User: The target is a plasmid stabilization protein from Planctomycetota.

Target sequence: MTYTVVWKPAAEDELARMWTDAADRAAVTAAANDIDRLLGSSPHDQGESRSGAVRVMFLHPLGVFFHTEDEDRIVSVLRVWRVT

Starting nanobody: QVKLEESGGGLVQAGRSLRLSCAASEHTFDHYILGWFRQAPGKERESVAVISSGSSFTSYADSVKGRFTISRDNAKKTLYLQMNSLKPEDTAVYYCAANNRSPGLDTSWGQGTQVTVSS

Predicted starting complex, target first:
Amino acid sequence: MTYTVVWKPAAEDELARMWTDAADRAAVTAAANDIDRLLGSSPHDQGESRSGAVRVMFLHPLGVFFHTEDEDRIVSVLRVWRVT
Amino acid sequence: QVKLEESGGGLVQAGRSLRLSCAASEHTFDHYILGWFRQAPGKERESVAVISSGSSFTSYADSVKGRFTISRDNAKKTLYLQMNSLKPEDTAVYYCAANNRSPGLDTSWGQGTQVTVSS
């Protein structure tokens, strides 16, 4: 079963900011793509519960908060940041 | 896989303006984070300007703030860079870049367009 992964506007802006100045731009891009793929295929296997339905996952150099709605088969990426 | 083609480069006198365009061939253009990068002779490629998919975030290199404006037209699948008050230090090959978060796709780069600013 696949999920539709939606990156919320705040997360997209945060990713764009990291992409502008990163010496590791390729690593940021690759991690974002892998996060998108993993959340689209198996979101419940990813990360740890934080509060209610919100989960956190890490895939160097990124961390994300995400929320899964199983009835709609949607995963929302709420925030993204650089982990150092 | 998005194809990117830059245009609008050329030789221009300092103080003048140029507008760069980047045409894309992909139907999902509006999902991409887009940017302009440049590489001057003997230097590493650097970020000039970036725009998010929804255009709610833009960022500029300090050296171009107030002179350059990035914009996008998702209906025309085109990215723009308006370059005003050009300086000799703006001389570089300018590249269009697109970041697509789809699995198996990396940042796509155009072939570049030369901008030369003479005094």
């Amino acid at each position: 079963m696949t999920y539709t992964v939606v990156w919320k506007p705040a997360a997209e802006d945060e990713l764009a900011r990291m992409w502008t100045d990163a010496a590791d731009r390729a690593a940021v891009t690759a991690a974002a793509n892998d996060i998108d793929r993993l959340l689209g295929s198996s979101p419940h296997d990813q990360g740890e519960s934080r509060s209610g339905a919100v989960r956190v996952m890490f895939l160097h150099p990124l961390g994300v908060f995400f929320h899964t709605e199983d009835e709609d088969r949607i995963v929302s990426v709420l925030r993204v940041w650089r982990v150092t | 896989q998005v194809k990117l083609e830059e245009s609008g480069g050329g030789l221009v006198q300092a103080g003048r303006s140029l507008r760069l365009s980047c045409a894309a061939s992909e139907h999902t253009f509006d999902h991409y984070i887009l940017g302009w990068f440049r590489q001057a002779p003997g230097k590493e490629r650097e970020s000039v300007a970036v725009i998010s998919s929804g255009s709610s975030f833009t960022s500029y290199a300090d050296s171009v703030k107030g002179r350059f404006t990035i914009s996008r037209d998702n209906a025309k699948k085109t990215l723009y860079l308006q370059m005003n008050s050009l300086k000799p230090e703006d001389t570089a090959v300018y590249y269009c870049a697109a970041n697509n978060r789809s699995p198996g796709l990396d940042t796509s780069w155009g072939q570049g367009t030369q901008v030369t600013v003479s005094s």

Reply: All structures and binding changes here are a model's predictions, not measurements.

User: Round one is S56T in the nanobody's CDR2, numbering sequentially along each chain. What happens?

Reply: S56 has no assignable contacts, since the starting nanobody cannot be placed reliably. The replacement is predicted to be neutral. Placement stays uncertain, and the start remains the running best.

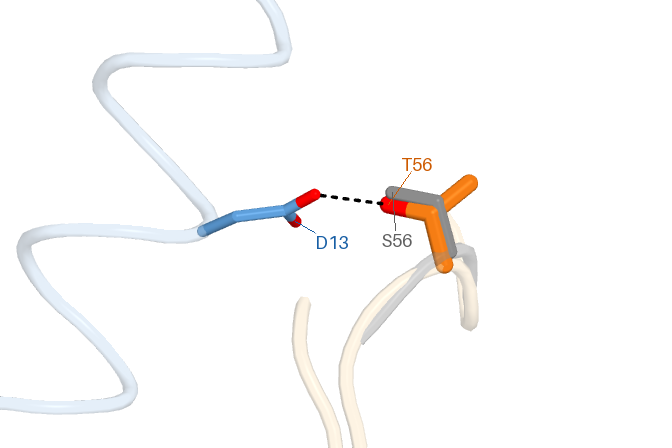
S56T near target D13, with the old side chain gray, the new one orange and target residues blue. Only one of the repeated predictions is pictured each time, with dashes for its possible hydrogen bonds; some don't hold up in repeat predictions, and the text doesn't count them.

User: What about T107Y in CDR3?

Reply: T107's partners are equally unknown. The predicted effect is negative, and there is no dependable pose to explain why.

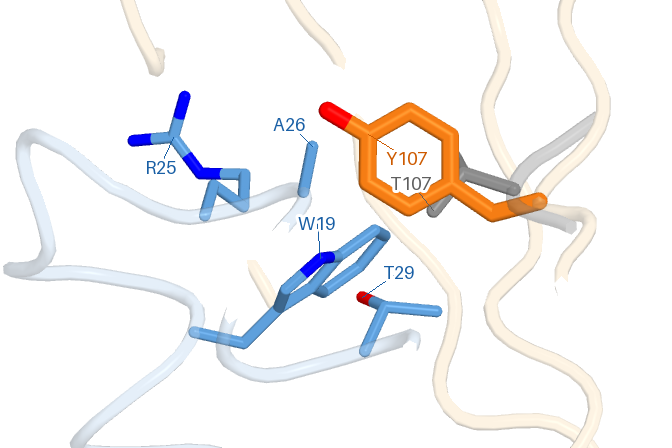
T107Y with target W19, R25, A26 and T29.

User: And I33Y in CDR1 with R101L in CDR3?

Reply: Neither original residue has trustworthy contacts. The pair is predicted to impair binding and is dropped. The pose remains unresolved, and either replacement could be responsible.

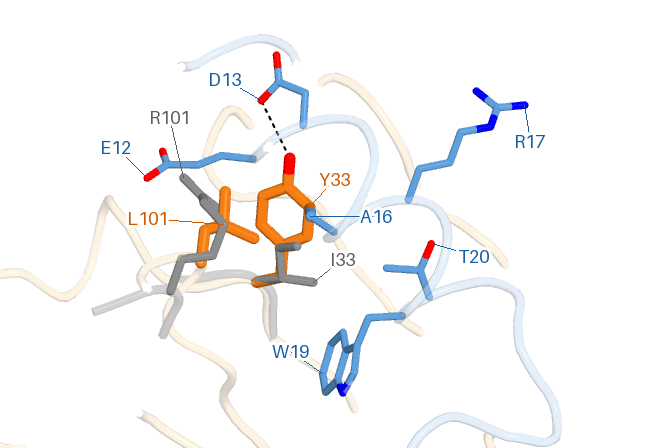
I33Y and R101L near target E12, D13, A16 and W19, with the old binder overlaid on the new pose.

User: What does N99F in CDR3 do?

Reply: N99 has no defined partner either. This replacement is predicted to stabilize the complex greatly, giving a new running best. A credible pose emerges, with F99 against target L15, W19 and T29. Exchanging a small polar amide for an aromatic ring probably anchors the loop on this largely hydrophobic helical patch.

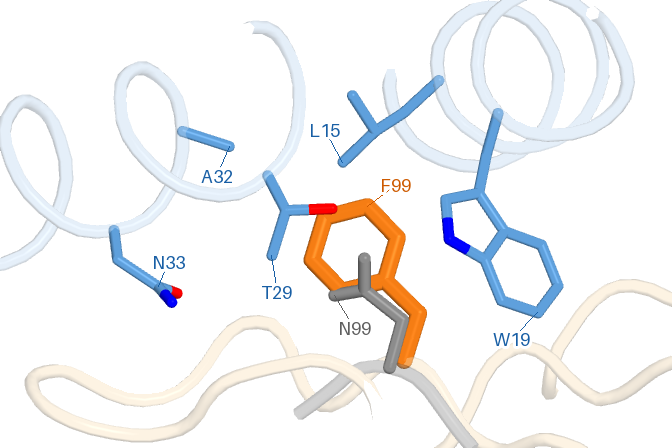
N99F among target L15, W19, T29, A32 and N33.

User: With F99 in place, how does S56D fare?

Reply: S56 now hydrogen-bonds to target D13. Aspartate is predicted to be strongly deleterious. The nanobody loses its reliable placement, plausibly because two negative charges meet where a hydroxyl donated a hydrogen bond.

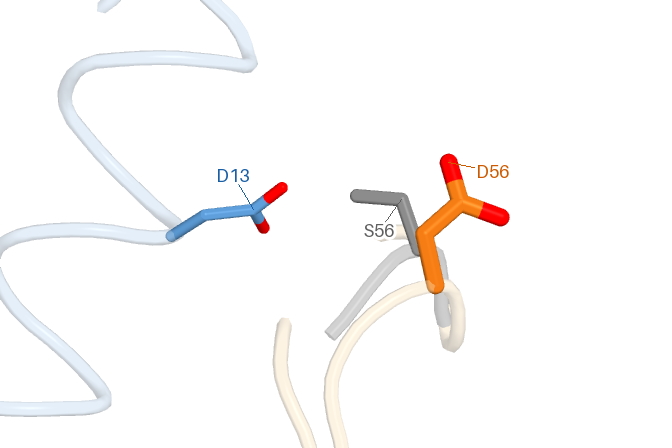
S56D beside target D13.

User: Next, L34I in CDR1 with G54V in CDR2?

Reply: L34 only grazes target W19, and G54 has no consistent partner. Together the replacements are predicted to destabilize the complex, so neither is kept. I34 still grazes W19, while V54 brushes target P9 and E12. Valine may restrict a turn that suits glycine, or isoleucine may disturb the nanobody's core; this round cannot separate them.

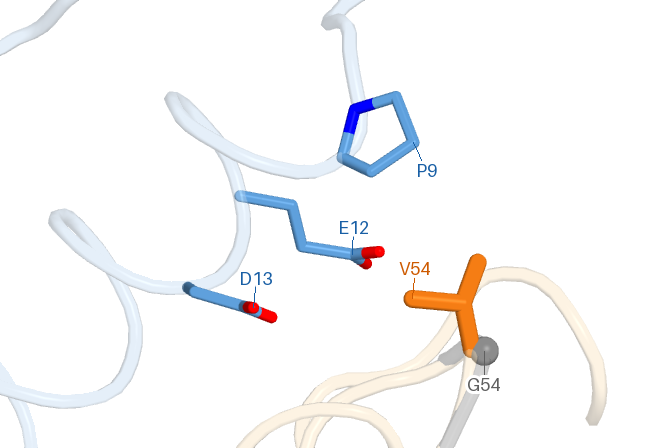
G54V near target P9, E12 and D13.

User: How about S102R in CDR3?

Reply: S102 makes marginal contact with target N33. Predicted binding is essentially unchanged, and serine stays. Arginine has the same faint contact, suggesting that its length and charge find no useful partner.

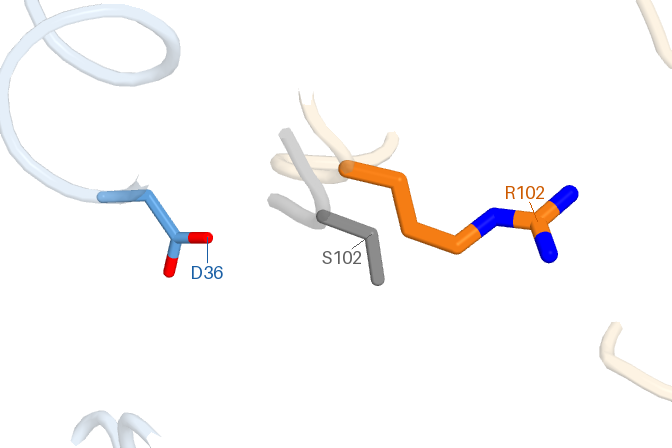
S102R with target D36.

User: What if L34P and S56I come together?

Reply: L34 lies at the edge of target W19, and S56 bonds to target D13. The predicted effect is strongly negative, and the pose becomes uncertain. Isoleucine cannot supply serine's hydrogen bond, while proline may distort the strand at 34. Either or both could matter.

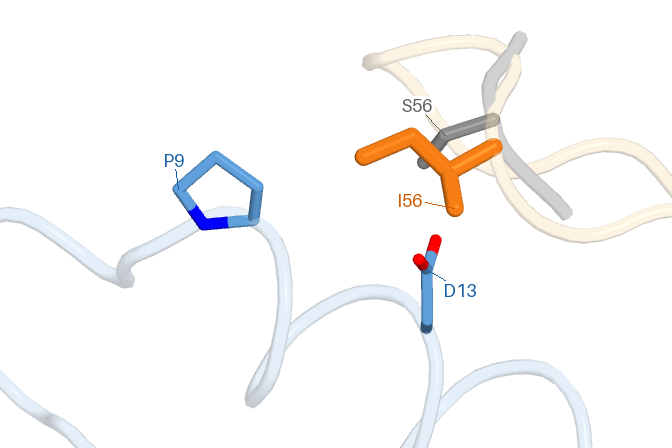
S56I near target P9 and D13.

User: And N100P in CDR3?

Reply: N100 lightly contacts target N33. Proline is predicted to be beneficial and joins F99 in the running best. It has no persistent target contact itself. Elsewhere, binder D106 gains a hydrogen bond to target T29 and binder W109 settles against target R25, while binder P103 leaves target R37. Proline's restricted backbone may hold CDR3 in a better-fitting shape.

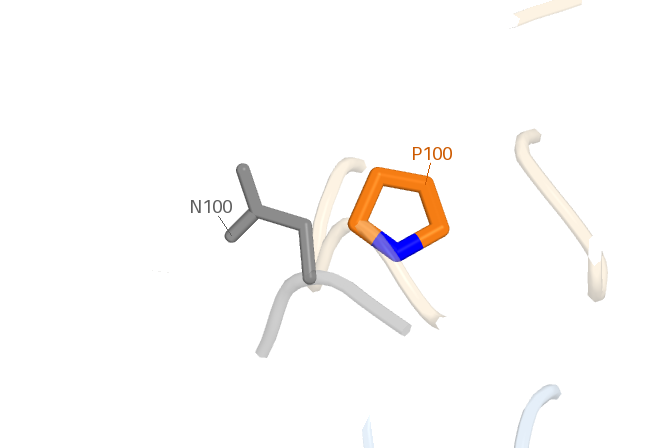
N100P, with no target residue close enough to draw.

User: From there, what about G35P in CDR1 with D106S in CDR3?

Reply: G35 skims target W19, and D106 has that bond to target T29. The pair is predicted to impair binding severely. P35 rests against W19, but S106 merely brushes target N33, and the pose shifts. Binder I33, F37 and V50 lose their packing against target W19, R25 and T20, respectively. Crowding by proline and the missing hydrogen bond are both plausible causes.

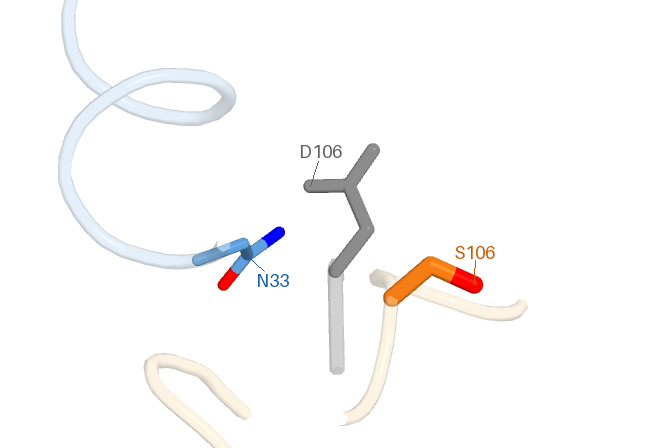
D106S near target N33, with the old binder overlaid on the new pose.

User: What does D106G do alone?

Reply: The running best still has D106 bonded to target T29. Glycine is predicted to destabilize the complex sharply. It retains only glancing contact with target T29 and N33. Binder P103 regains target R37, but binder I33 loses target E12 and binder W109 loses target R25. Aspartate probably pins the loop through its hydrogen bond, whereas glycine loosens it.

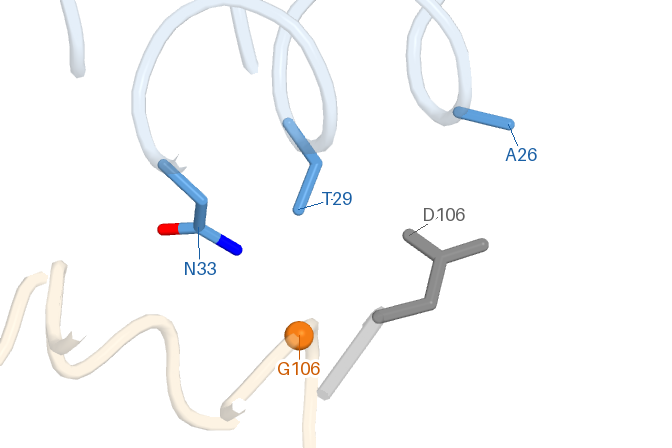
D106G with target A26, T29 and N33.

User: How does P100F compare?

Reply: P100 has no lasting contact with the target. The replacement is predicted to be deleterious, so proline stays. F100 just reaches target N33 and binder R101 gains packing against target D36, but binder I33 and W109 again lose target E12 and R25. Backbone shape seems more valuable here than hydrophobic bulk.

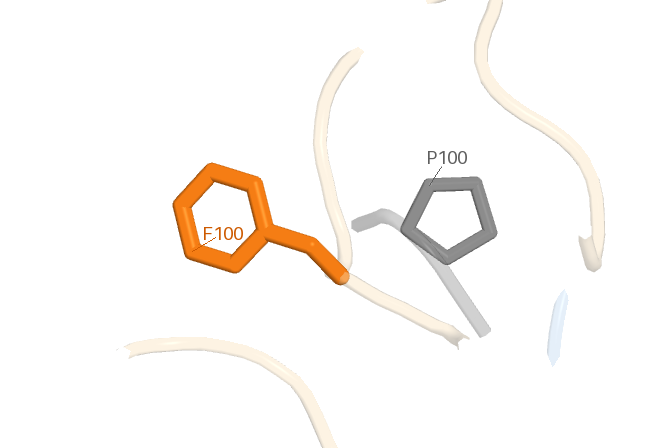
P100F, with no target residue near enough to show.

User: What about S102R again, now with P100 present?

Reply: Here S102 forms a backbone hydrogen bond with target N33. This time the predicted effect is negative. Arginine keeps that bond and binder P103 picks up target R37, but the same I33 and W109 contacts disappear. The reshaped loop may accommodate a long side chain less easily, so an earlier neutral result need not carry over.

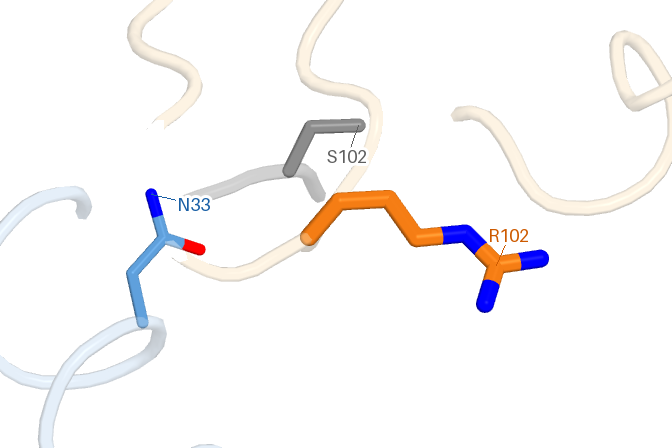
S102R beside target N33.

User: And D30S in CDR1 with F57Y in CDR2?

Reply: D30 has no regular partner, while F57 lies against target D13, A16 and R17. The pair is predicted to improve binding, and both enter the running best. S30 stays unengaged, and Y57 keeps the same neighbors. Binder F99 adds target N33, while binder I33 loses target E12, suggesting that contact is dispensable. Tyrosine's hydroxyl may suit its charged surroundings, or removing D30's charge may help, but the contacts do not settle which.

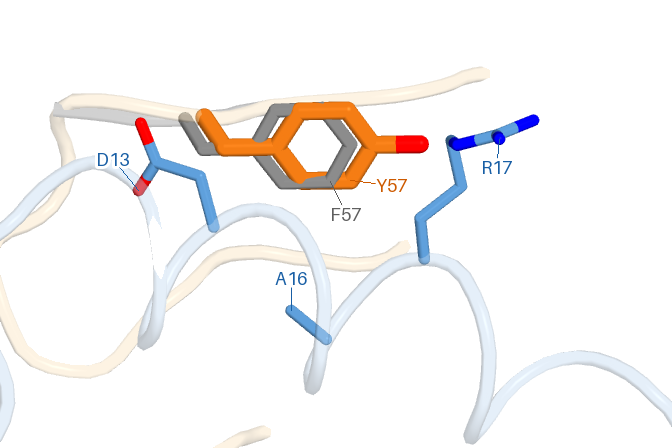
F57Y against target D13, A16 and R17.

User: How does S56T fare on this background?

Reply: S56 still hydrogen-bonds to target D13. Threonine is predicted to be neutral, so serine is retained. T56 makes the same bond, which suggests that the hydroxyl matters and an extra methyl group is tolerated.

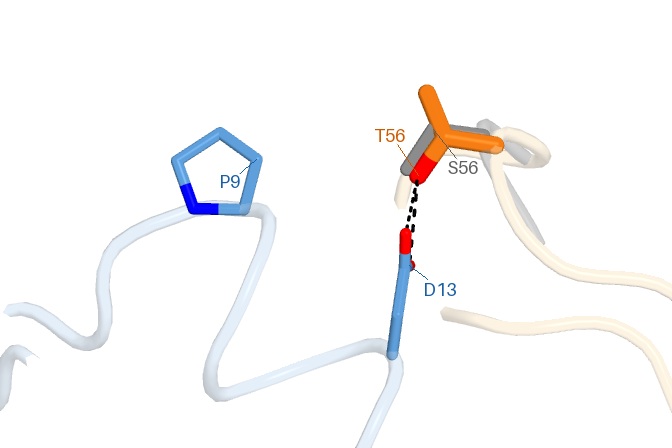
S56T near target P9 and D13.

User: What about T107F?

Reply: T107 hydrogen-bonds to target W19 and nestles against both it and target R25. Phenylalanine is predicted to be highly deleterious, leaving no reliable pose. The ring lacks threonine's hydroxyl and is probably too large. Crowding would also fit the earlier setback with tyrosine, which has a hydroxyl.

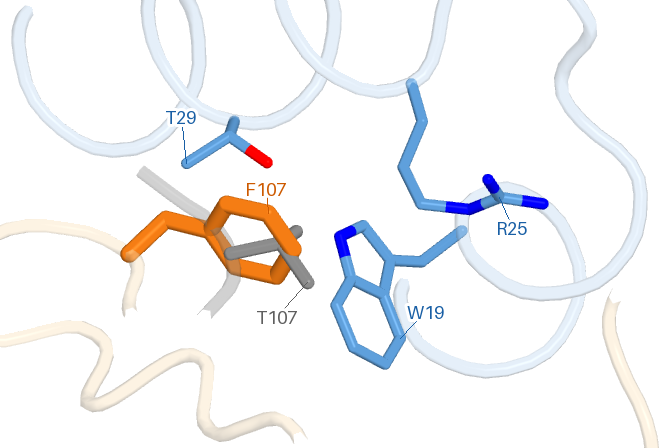
T107F with target W19, R25 and T29.

User: Which design is best overall?

Reply: The one carrying D30S, F57Y, N99F and N100P. It is predicted to bind far better than the start, with a confidently modelled interface.

Its sequence: QVKLEESGGGLVQAGRSLRLSCAASEHTFSHYILGWFRQAPGKERESVAVISSGSSYTSYADSVKGRFTISRDNAKKTLYLQMNSLKPEDTAVYYCAAFPRSPGLDTSWGQGTQVTVSS

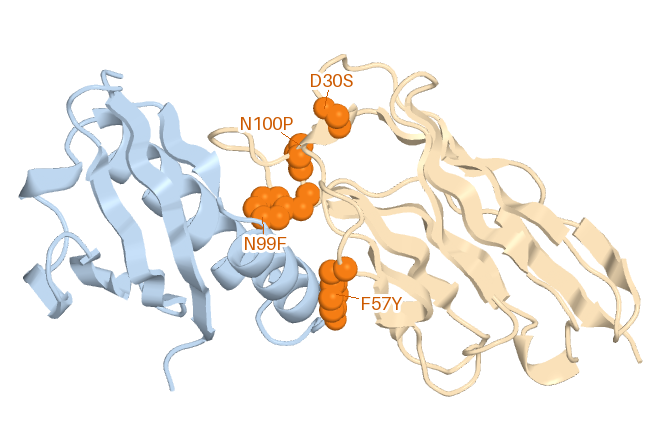
The final complex, with the target pale blue, the binder pale orange and side chains differing from the start as orange spheres.

User: What does this target want from a binder?

Reply: The predictions favor hydrophobic cover for target L15 and W19, above all from an aromatic F99. Binder I33, F37, V50 and A97 also surround W19, although no round isolates their contributions.

Around that patch, they favor a small hydroxyl side chain at binder 56 for target D13, aspartate at 106 for target T29, and compact threonine at 107 for target W19. Proline at 100 appears to shape CDR3, helping binder W109 reach target R25. The ring at binder 57 covers target D13, A16 and R17, with tyrosine's benefit seen only alongside S30.

The modelled interface also has salt bridges from binder R101 to target E12 and D36, hydrogen bonds from binder S52 and S53 to target D13 and E12, respectively, and backbone hydrogen bonds linking binder S102 and L105 to target N33.

In the binder, the predictions disfavor negative charge at 56, aromatic rings at 107, glycine at 106, and, once P100 is present, replacing it with phenylalanine or adding arginine at 102. Prolines at 34 and 35 also look risky, though each appears only with another replacement.